A phenylalanine sits on one of the strands of our target, a PqqD family peptide modification chaperone from Sphingomonas sp., at a site that also takes in a helix and several loop residues. The binder is a nanobody. Every structure and effect described here is computed, by predicting the complex and assessing its interface, and none is measured.

Target sequence: MNTIDEMSRLVRNAEIPTGVIDGELVALDLARGDCFGMDKVGTVIWTLICEPIQVATIIDRLVEEYDVDRESCANDVLPFLGELAEAGLVRVLEE

Starting nanobody: QVQLVESGGGLVQAGGSLRLSCTASGYTSSINIMAWYRQAPGKERELVAAIARGGAALYADSVKGRFTISRDNTKNTVSLQMDSLKPEDTAVYYCNAKEGRPGRLLGDAFWGQGTQVTVSS

The two are predicted to dock like this:
Amino acid sequence: MNTIDEMSRLVRNAEIPTGVIDGELVALDLARGDCFGMDKVGTVIWTLICEPIQVATIIDRLVEEYDVDRESCANDVLPFLGELAEAGLVRVLEE
Amino acid sequence: QVQLVESGGGLVQAGGSLRLSCTASGYTSSINIMAWYRQAPGKERELVAAIARGGAALYADSVKGRFTISRDNTKNTVSLQMDSLKPEDTAVYYCNAKEGRPGRLLGDAFWGQGTQVTVSS
Repeated sequence: MNTIDEMSRLVRNAEIPTGVIDGELVALDLARGDCFGMDKVGTVIWTLICEPIQVATIIDRLVEEYDVDRESCANDVLPFLGELAEAGLVRVLEE
Repeated sequence: QVQLVESGGGLVQAGGSLRLSCTASGYTSSINIMAWYRQAPGKERELVAAIARGGAALYADSVKGRFTISRDNTKNTVSLQMDSLKPEDTAVYYCNAKEGRPGRLLGDAFWGQGTQVTVSS
């Protein structure tokens, strides 16, 4: 069970080919033979997780970039990261 | 609810070209990815090309350099220009659209009925 909180560290699955234009992403899921897309905020998060990163750091950067309430940002970001983990697109790193 | 209608398939000689088109109708404002898949007899359906709302595109290795996907967001139309066609490209080609949900990865997917492309030697 992938329980993600602000202390969790994540990294994306590096084998997924992607394309980004105008802040929107399309990606190929080689394991499933399928594709997926992300809006501009999702694409920013995807870029941040190219190297191992703590969830709290992702939230802090989004709060700074978009000047939004931190609690509201966390409430949106955590479920999105959970979806990525369930889809096998990110890995939750153990300490 | 989204409906997809493909056109442009047919019979063509090897080395020739075809242009497939697919138009989406219904509640299309939520579509973020449009794609073409194909299925040859006796094989599994495979992704050919995909394009995001912003224009970013990906291609299967087998078609890179020969096929070009493009999209008109005002008409909700995706096209696949297929050049330098080979007999191996013979398949039923399916249009696909995937919804984006705000703040979410997963949404519904919609499929067309398919259009036959046959490349003769």

Numbering runs sequentially along each chain. Mutations are always in the nanobody, and each candidate is compared with the template, the best design so far. The starting design cannot be placed on the target with confidence.

When G54→E in CDR2 and L105→K in CDR3 are applied, predicted binding weakens. Both add charge, but neither version docks reliably, so contacts cannot explain the difference.

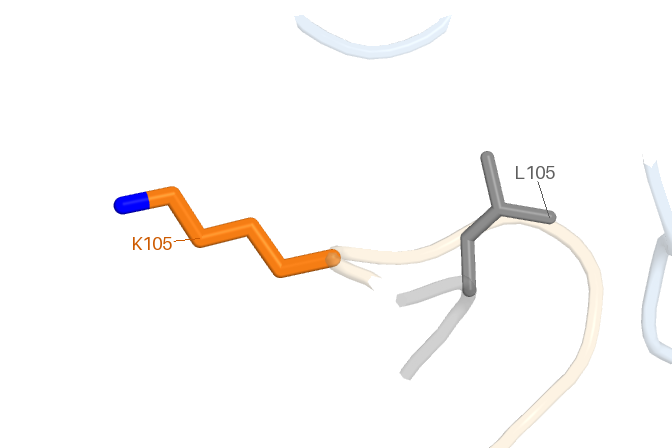
L105→K, with the old binder laid onto the new pose and no target residue near enough to draw; in close-ups, old side chains are gray, new ones orange and target residues blue. In every panel, a dashed line is a polar contact in that particular model; the description keeps to bonds found in a majority of the models.

For the variant with L58→A in CDR2 and R104→P in CDR3, we'd expect much stronger binding. A defined pose appears, with A58 against the target's T18 and L28, and P104 against its F36, E83, L84, A87 and L89. A compact, rigid ring plausibly suits this largely nonpolar patch better than a long, charged arginine, though the two mutations share the credit. This becomes the template.

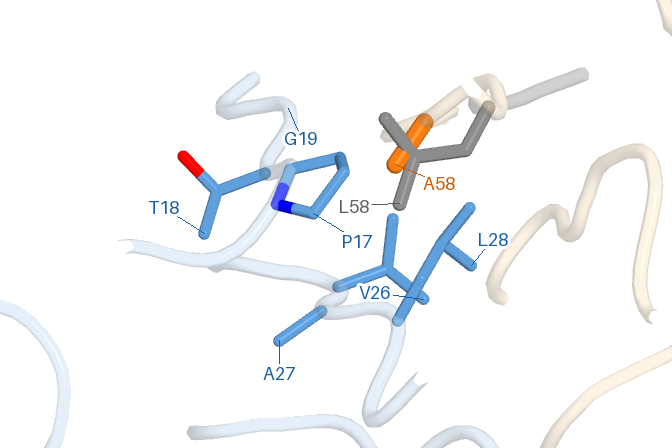
L58→A beside target residues including T18, V26 and L28.

When G55→L and R101→Q are introduced, modelled binding is essentially unchanged. Either residue at 55 only grazes the target's I21. Glutamine at 101 gives up a faint contact with target E83, and binder I33 leaves target V26, at little apparent cost. The template stays.

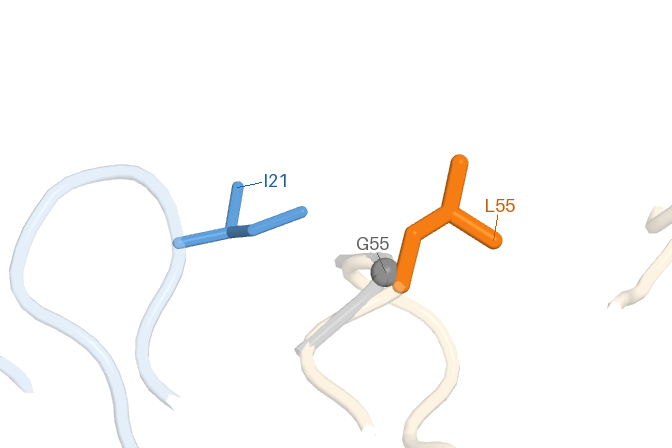
G55→L beside target I21.

Next come N32→L, A52→G and A109→G, one in each CDR. Predicted affinity improves. Positions 32 and 109 have no lasting target contact before or after, and 52 still just brushes target V26. The gains lie elsewhere: binder A58, P102 and L106 now meet target V26, D39 and F36, respectively, although I33 loses target V26 and P104 loses target A87 and L89. The loops may be settling differently. All three mutations enter the template.

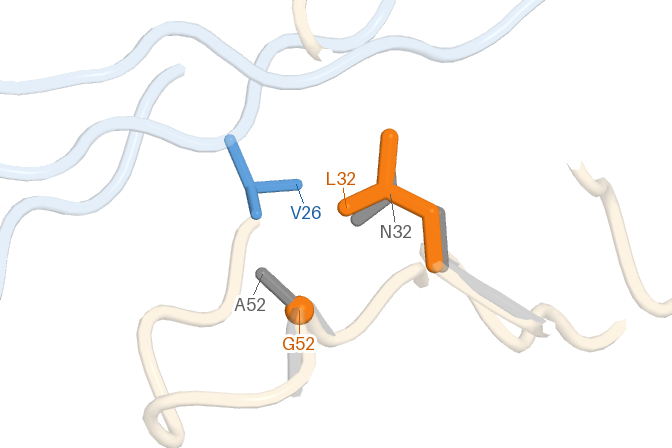
A52→G and N32→L, shown with target V26.

With I33→Y, A57→S and R101→H, computed affinity falls below the template's. Position 33 in CDR1 trades target F36 for V26 and G37, while 57 stays at the fringe. In this template R101 forms a salt bridge with target E83, which the shorter, mostly neutral histidine loses. New hydrogen bonds from the CDR2 backbone to target E24 apparently do not compensate.

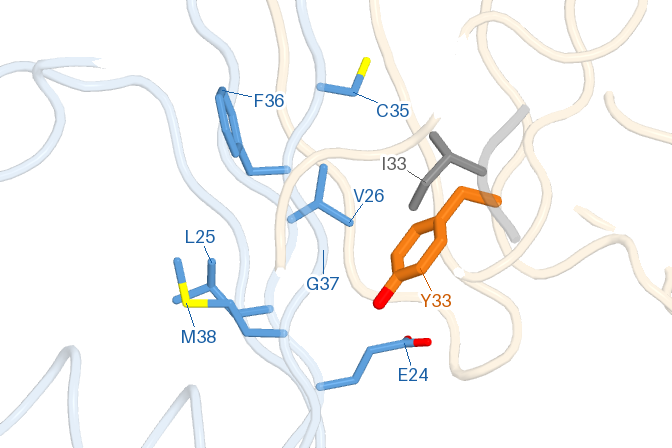
I33→Y among target residues including V26, F36 and G37.

Should G52→I and P102→D be made, recognition of the target is predicted to deteriorate sharply. Isoleucine presses on target E24 and V26, but binder A56 and A58 lose V26, suggesting that its bulk displaces them. Aspartate abandons the proline's packing on target M38 and D39, perhaps repelled by the latter's like charge.

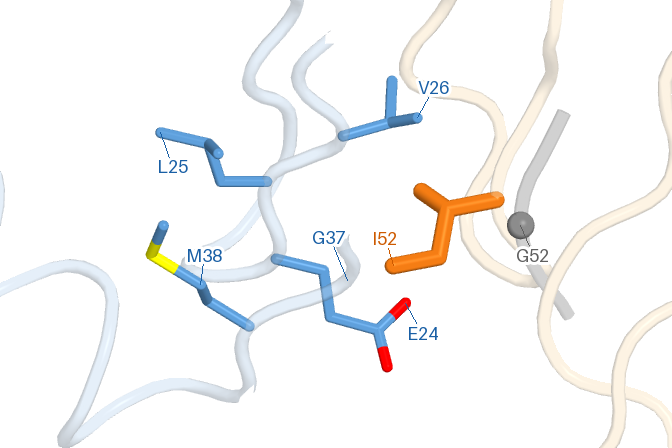
G52→I near target E24, V26 and M38.

When G52→F and G55→L are applied, the modelled interaction weakens greatly. Light contacts with target V26 and I21 give way to no dependable pose at all. Since leucine at 55 was tolerated in an earlier template, the aromatic ring at 52 is the likelier cause.

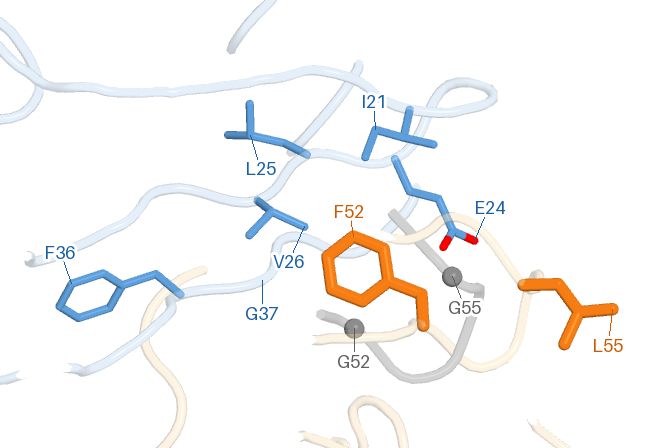
G52→F and G55→L with target residues including I21 and V26.

For the Y59→W and P104→S variant, we'd expect far weaker binding. Position 59 remains at the edge of target P17 and L28. P104 had nestled among target F36, F80, E83 and L84, whereas the small, polar serine only skims F36 and E83. The R101 salt bridge goes too, so proline may both fill this patch and brace CDR3.

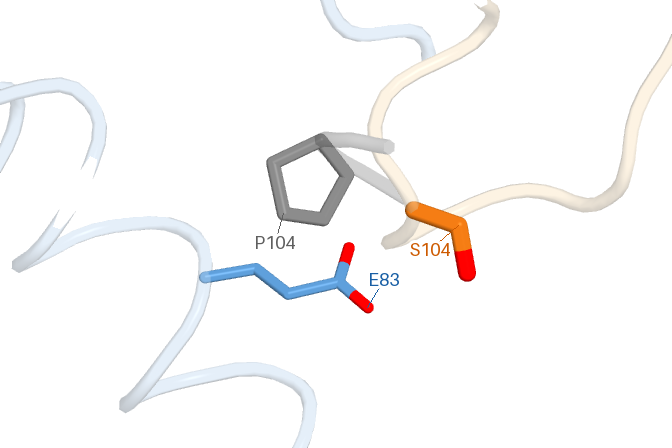
P104→S near target E83, with the old binder laid onto the new pose.

When P104→V and L105→M are introduced, predicted binding is weakened. Valine is nonpolar, yet makes only glancing contacts where proline packed closely. L105 lay along the target helix at E83, E86 and A87; methionine keeps A87 but turns toward D29, D34 and F36. The salt bridge is lost again.

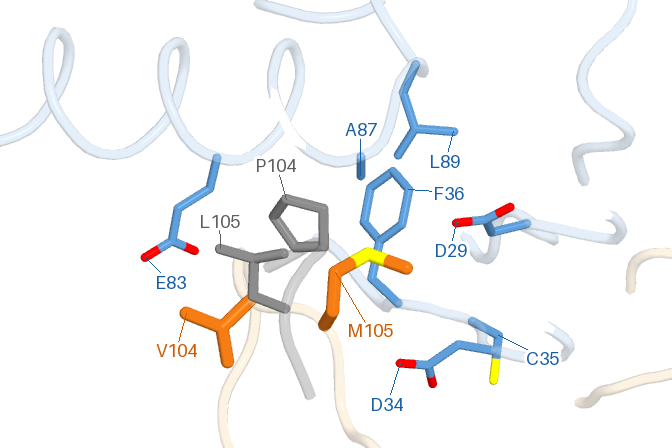
L105→M and P104→V among target residues including D34, F36, E83 and A87.

The next candidate carries Y59→T and P104→G. Predicted affinity is much worse. Threonine, like tyrosine, hardly touches the target. Glycine merely grazes target G37 and E83, while binder R101 and P102 lose their hold on E83 and M38. Removing the ring probably costs both packing surface and loop stiffness.

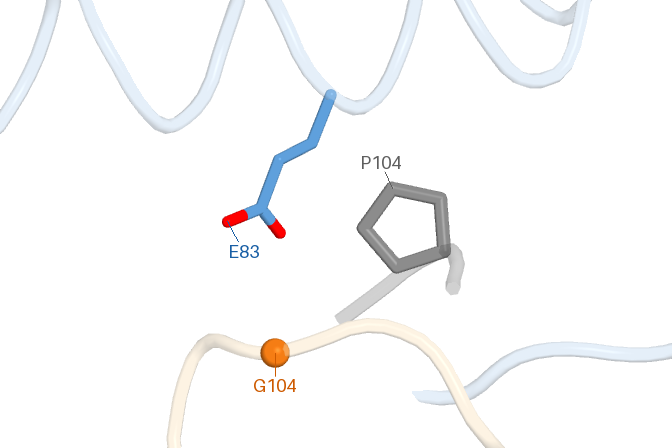
P104→G near target E83, with the old binder laid onto the new pose.

With I33→M and A50→T, computed affinity drops steeply. In the template, I33 rests on target F36 and A50 on target C35; the candidate has no reliable pose. A flexible methionine or a branched threonine could disturb that fit, but the two cannot be separated.

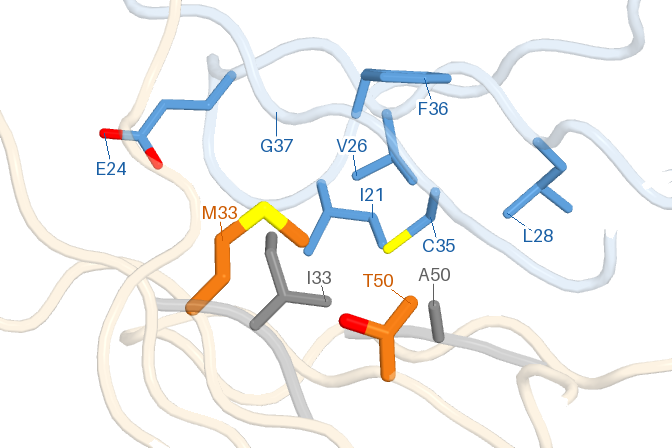
I33→M and A50→T with target residues including C35 and F36.

Should G52→T, A58→R and L105→I be made, predicted recognition deteriorates badly. Again no convincing pose emerges. Alanine at 58 had fitted against target T18, V26 and L28, probably too snug a place for arginine, though added bulk at 52 or altered branching against the helix at 105 may also matter.

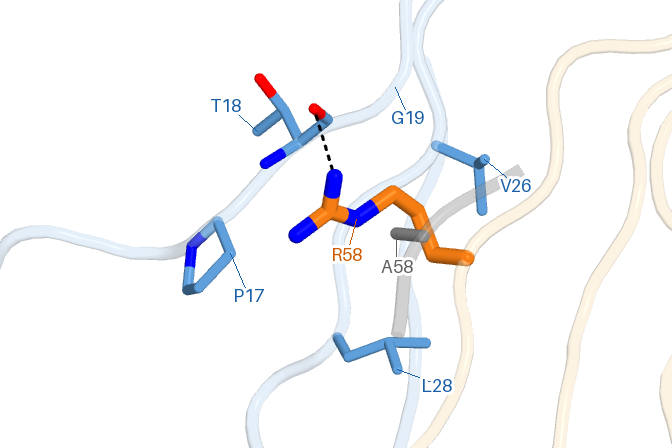
A58→R beside target T18, V26, L28 and their neighbors.

When G52→V and G103→R are applied, modelled binding weakens markedly. Valine packs on target V26 while binder A56 and A58 lose it, as happened with isoleucine. G103 had made a backbone-to-backbone hydrogen bond with target G37; arginine loses it and scarcely reaches E83. Glycine may be what lets the two chains approach so closely.

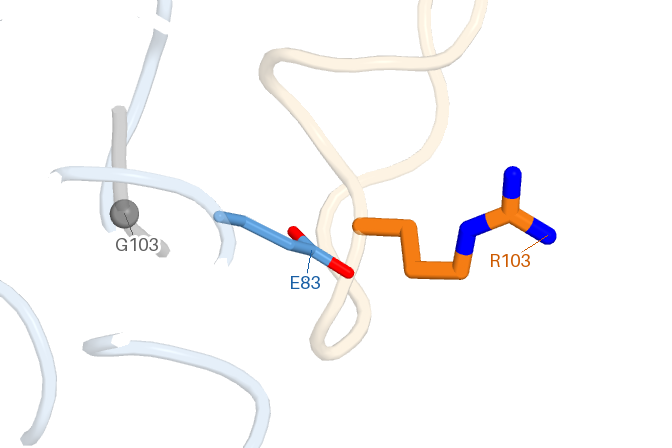
G103→R near target E83, with the old binder laid onto the new pose.

For the A56→I and A58→F variant, we'd expect binding far below the template's. A56 had lain against target V20, I21 and V26, and A58 against T18, V26 and L28. With both enlarged, the complex can no longer be modelled confidently, which suggests this surface has little room even for nonpolar bulk.

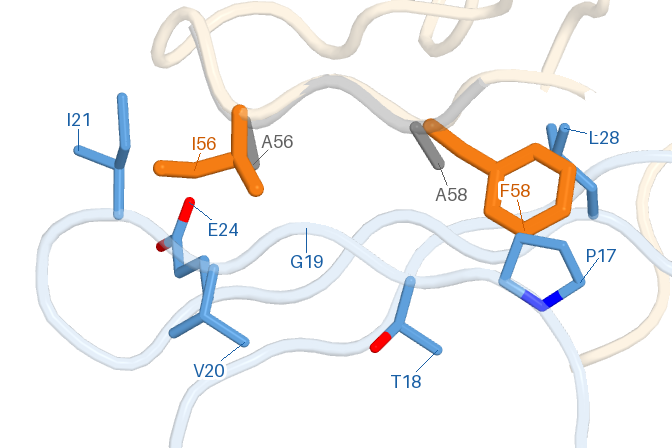
A58→F and A56→I near target T18, V20, I21 and L28, with the variant laid onto the earlier design's pose.

When I33→Y and L105→Y are introduced, predicted binding declines. Y105 keeps the leucine's helix contacts and adds a hydrogen bond to the backbone of target A87. However, Y33 again moves from target F36 to V26 and G37, and P104 also loses F36. Reduced cover of that ring may outweigh the new bond.

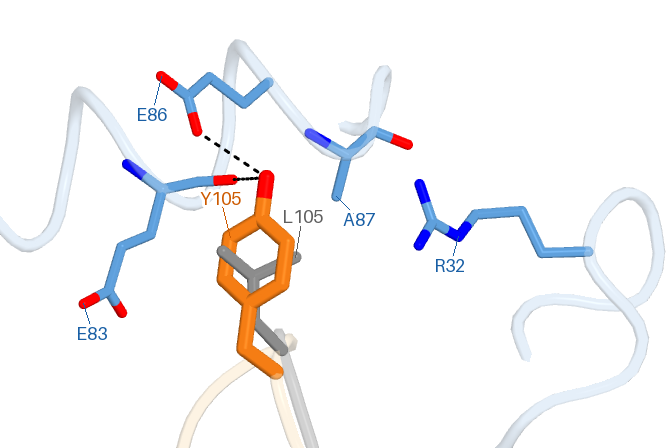
L105→Y beside target R32, E83, E86 and A87.

Next are I51→L, G55→Y and P104→V. Predicted affinity worsens greatly. Positions 51 and 55 still only brush target V26 and I21. Valine once more fails to reproduce the proline's packing, and binder L105 and L106 lose target E86 and F36, so CDR3 seems the likelier source of the decline.

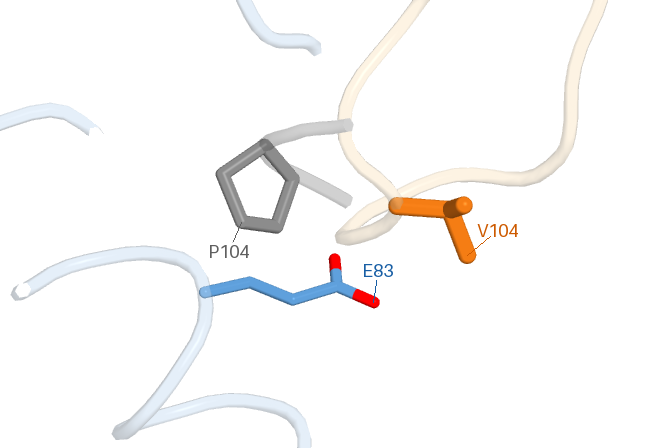
P104→V near target E83, with the old binder laid onto the new pose.

The best design overall carries N32→L, A52→G, L58→A, R104→P and A109→G. It is predicted to bind far better than the start, although its modelled interface is only moderately certain.

Final nanobody: QVQLVESGGGLVQAGGSLRLSCTASGYTSSILIMAWYRQAPGKERELVAAIGRGGAAAYADSVKGRFTISRDNTKNTVSLQMDSLKPEDTAVYYCNAKEGRPGPLLGDGFWGQGTQVTVSS

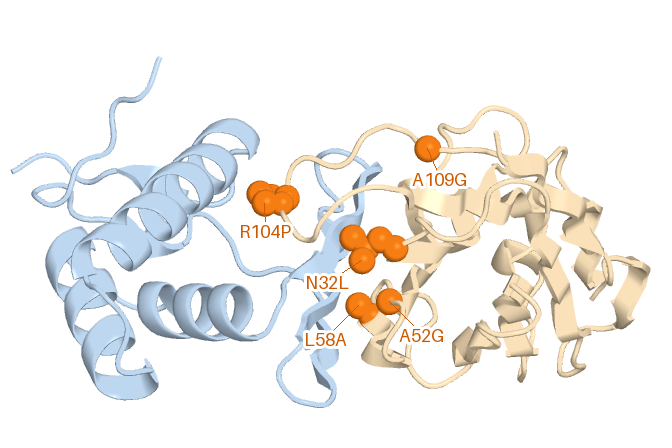
The whole final complex, with the target pale blue, the binder pale orange and side chains that differ from the start as orange spheres.

For this target, the predictions favor close fit over added bulk, with the caution that no mutation was tested alone. In CDR3, they favor proline at 104 against target F36, F80, E83 and L84; every candidate with serine, valine or glycine there does worse. Around it, they favor arginine at 101 for the salt bridge to E83, proline at 102 on M38 and D39, glycine at 103 for the backbone bond to G37, and leucine at 105 along the helix.

In CDR2, they favor small residues against the target's strands: glycine at 52 and alanine at 50, 56 and 58. Binder I33 and L106 help cover target F36. Binder K98 meets target C35, while in the framework L47 packs on L28, L30, D34 and C35 and Y37 bonds to the backbone of G33, though these positions were never varied. The changes to avoid are crowding target V26 and L28, pulling away from F36, and replacing the proline-glycine-proline stretch of CDR3.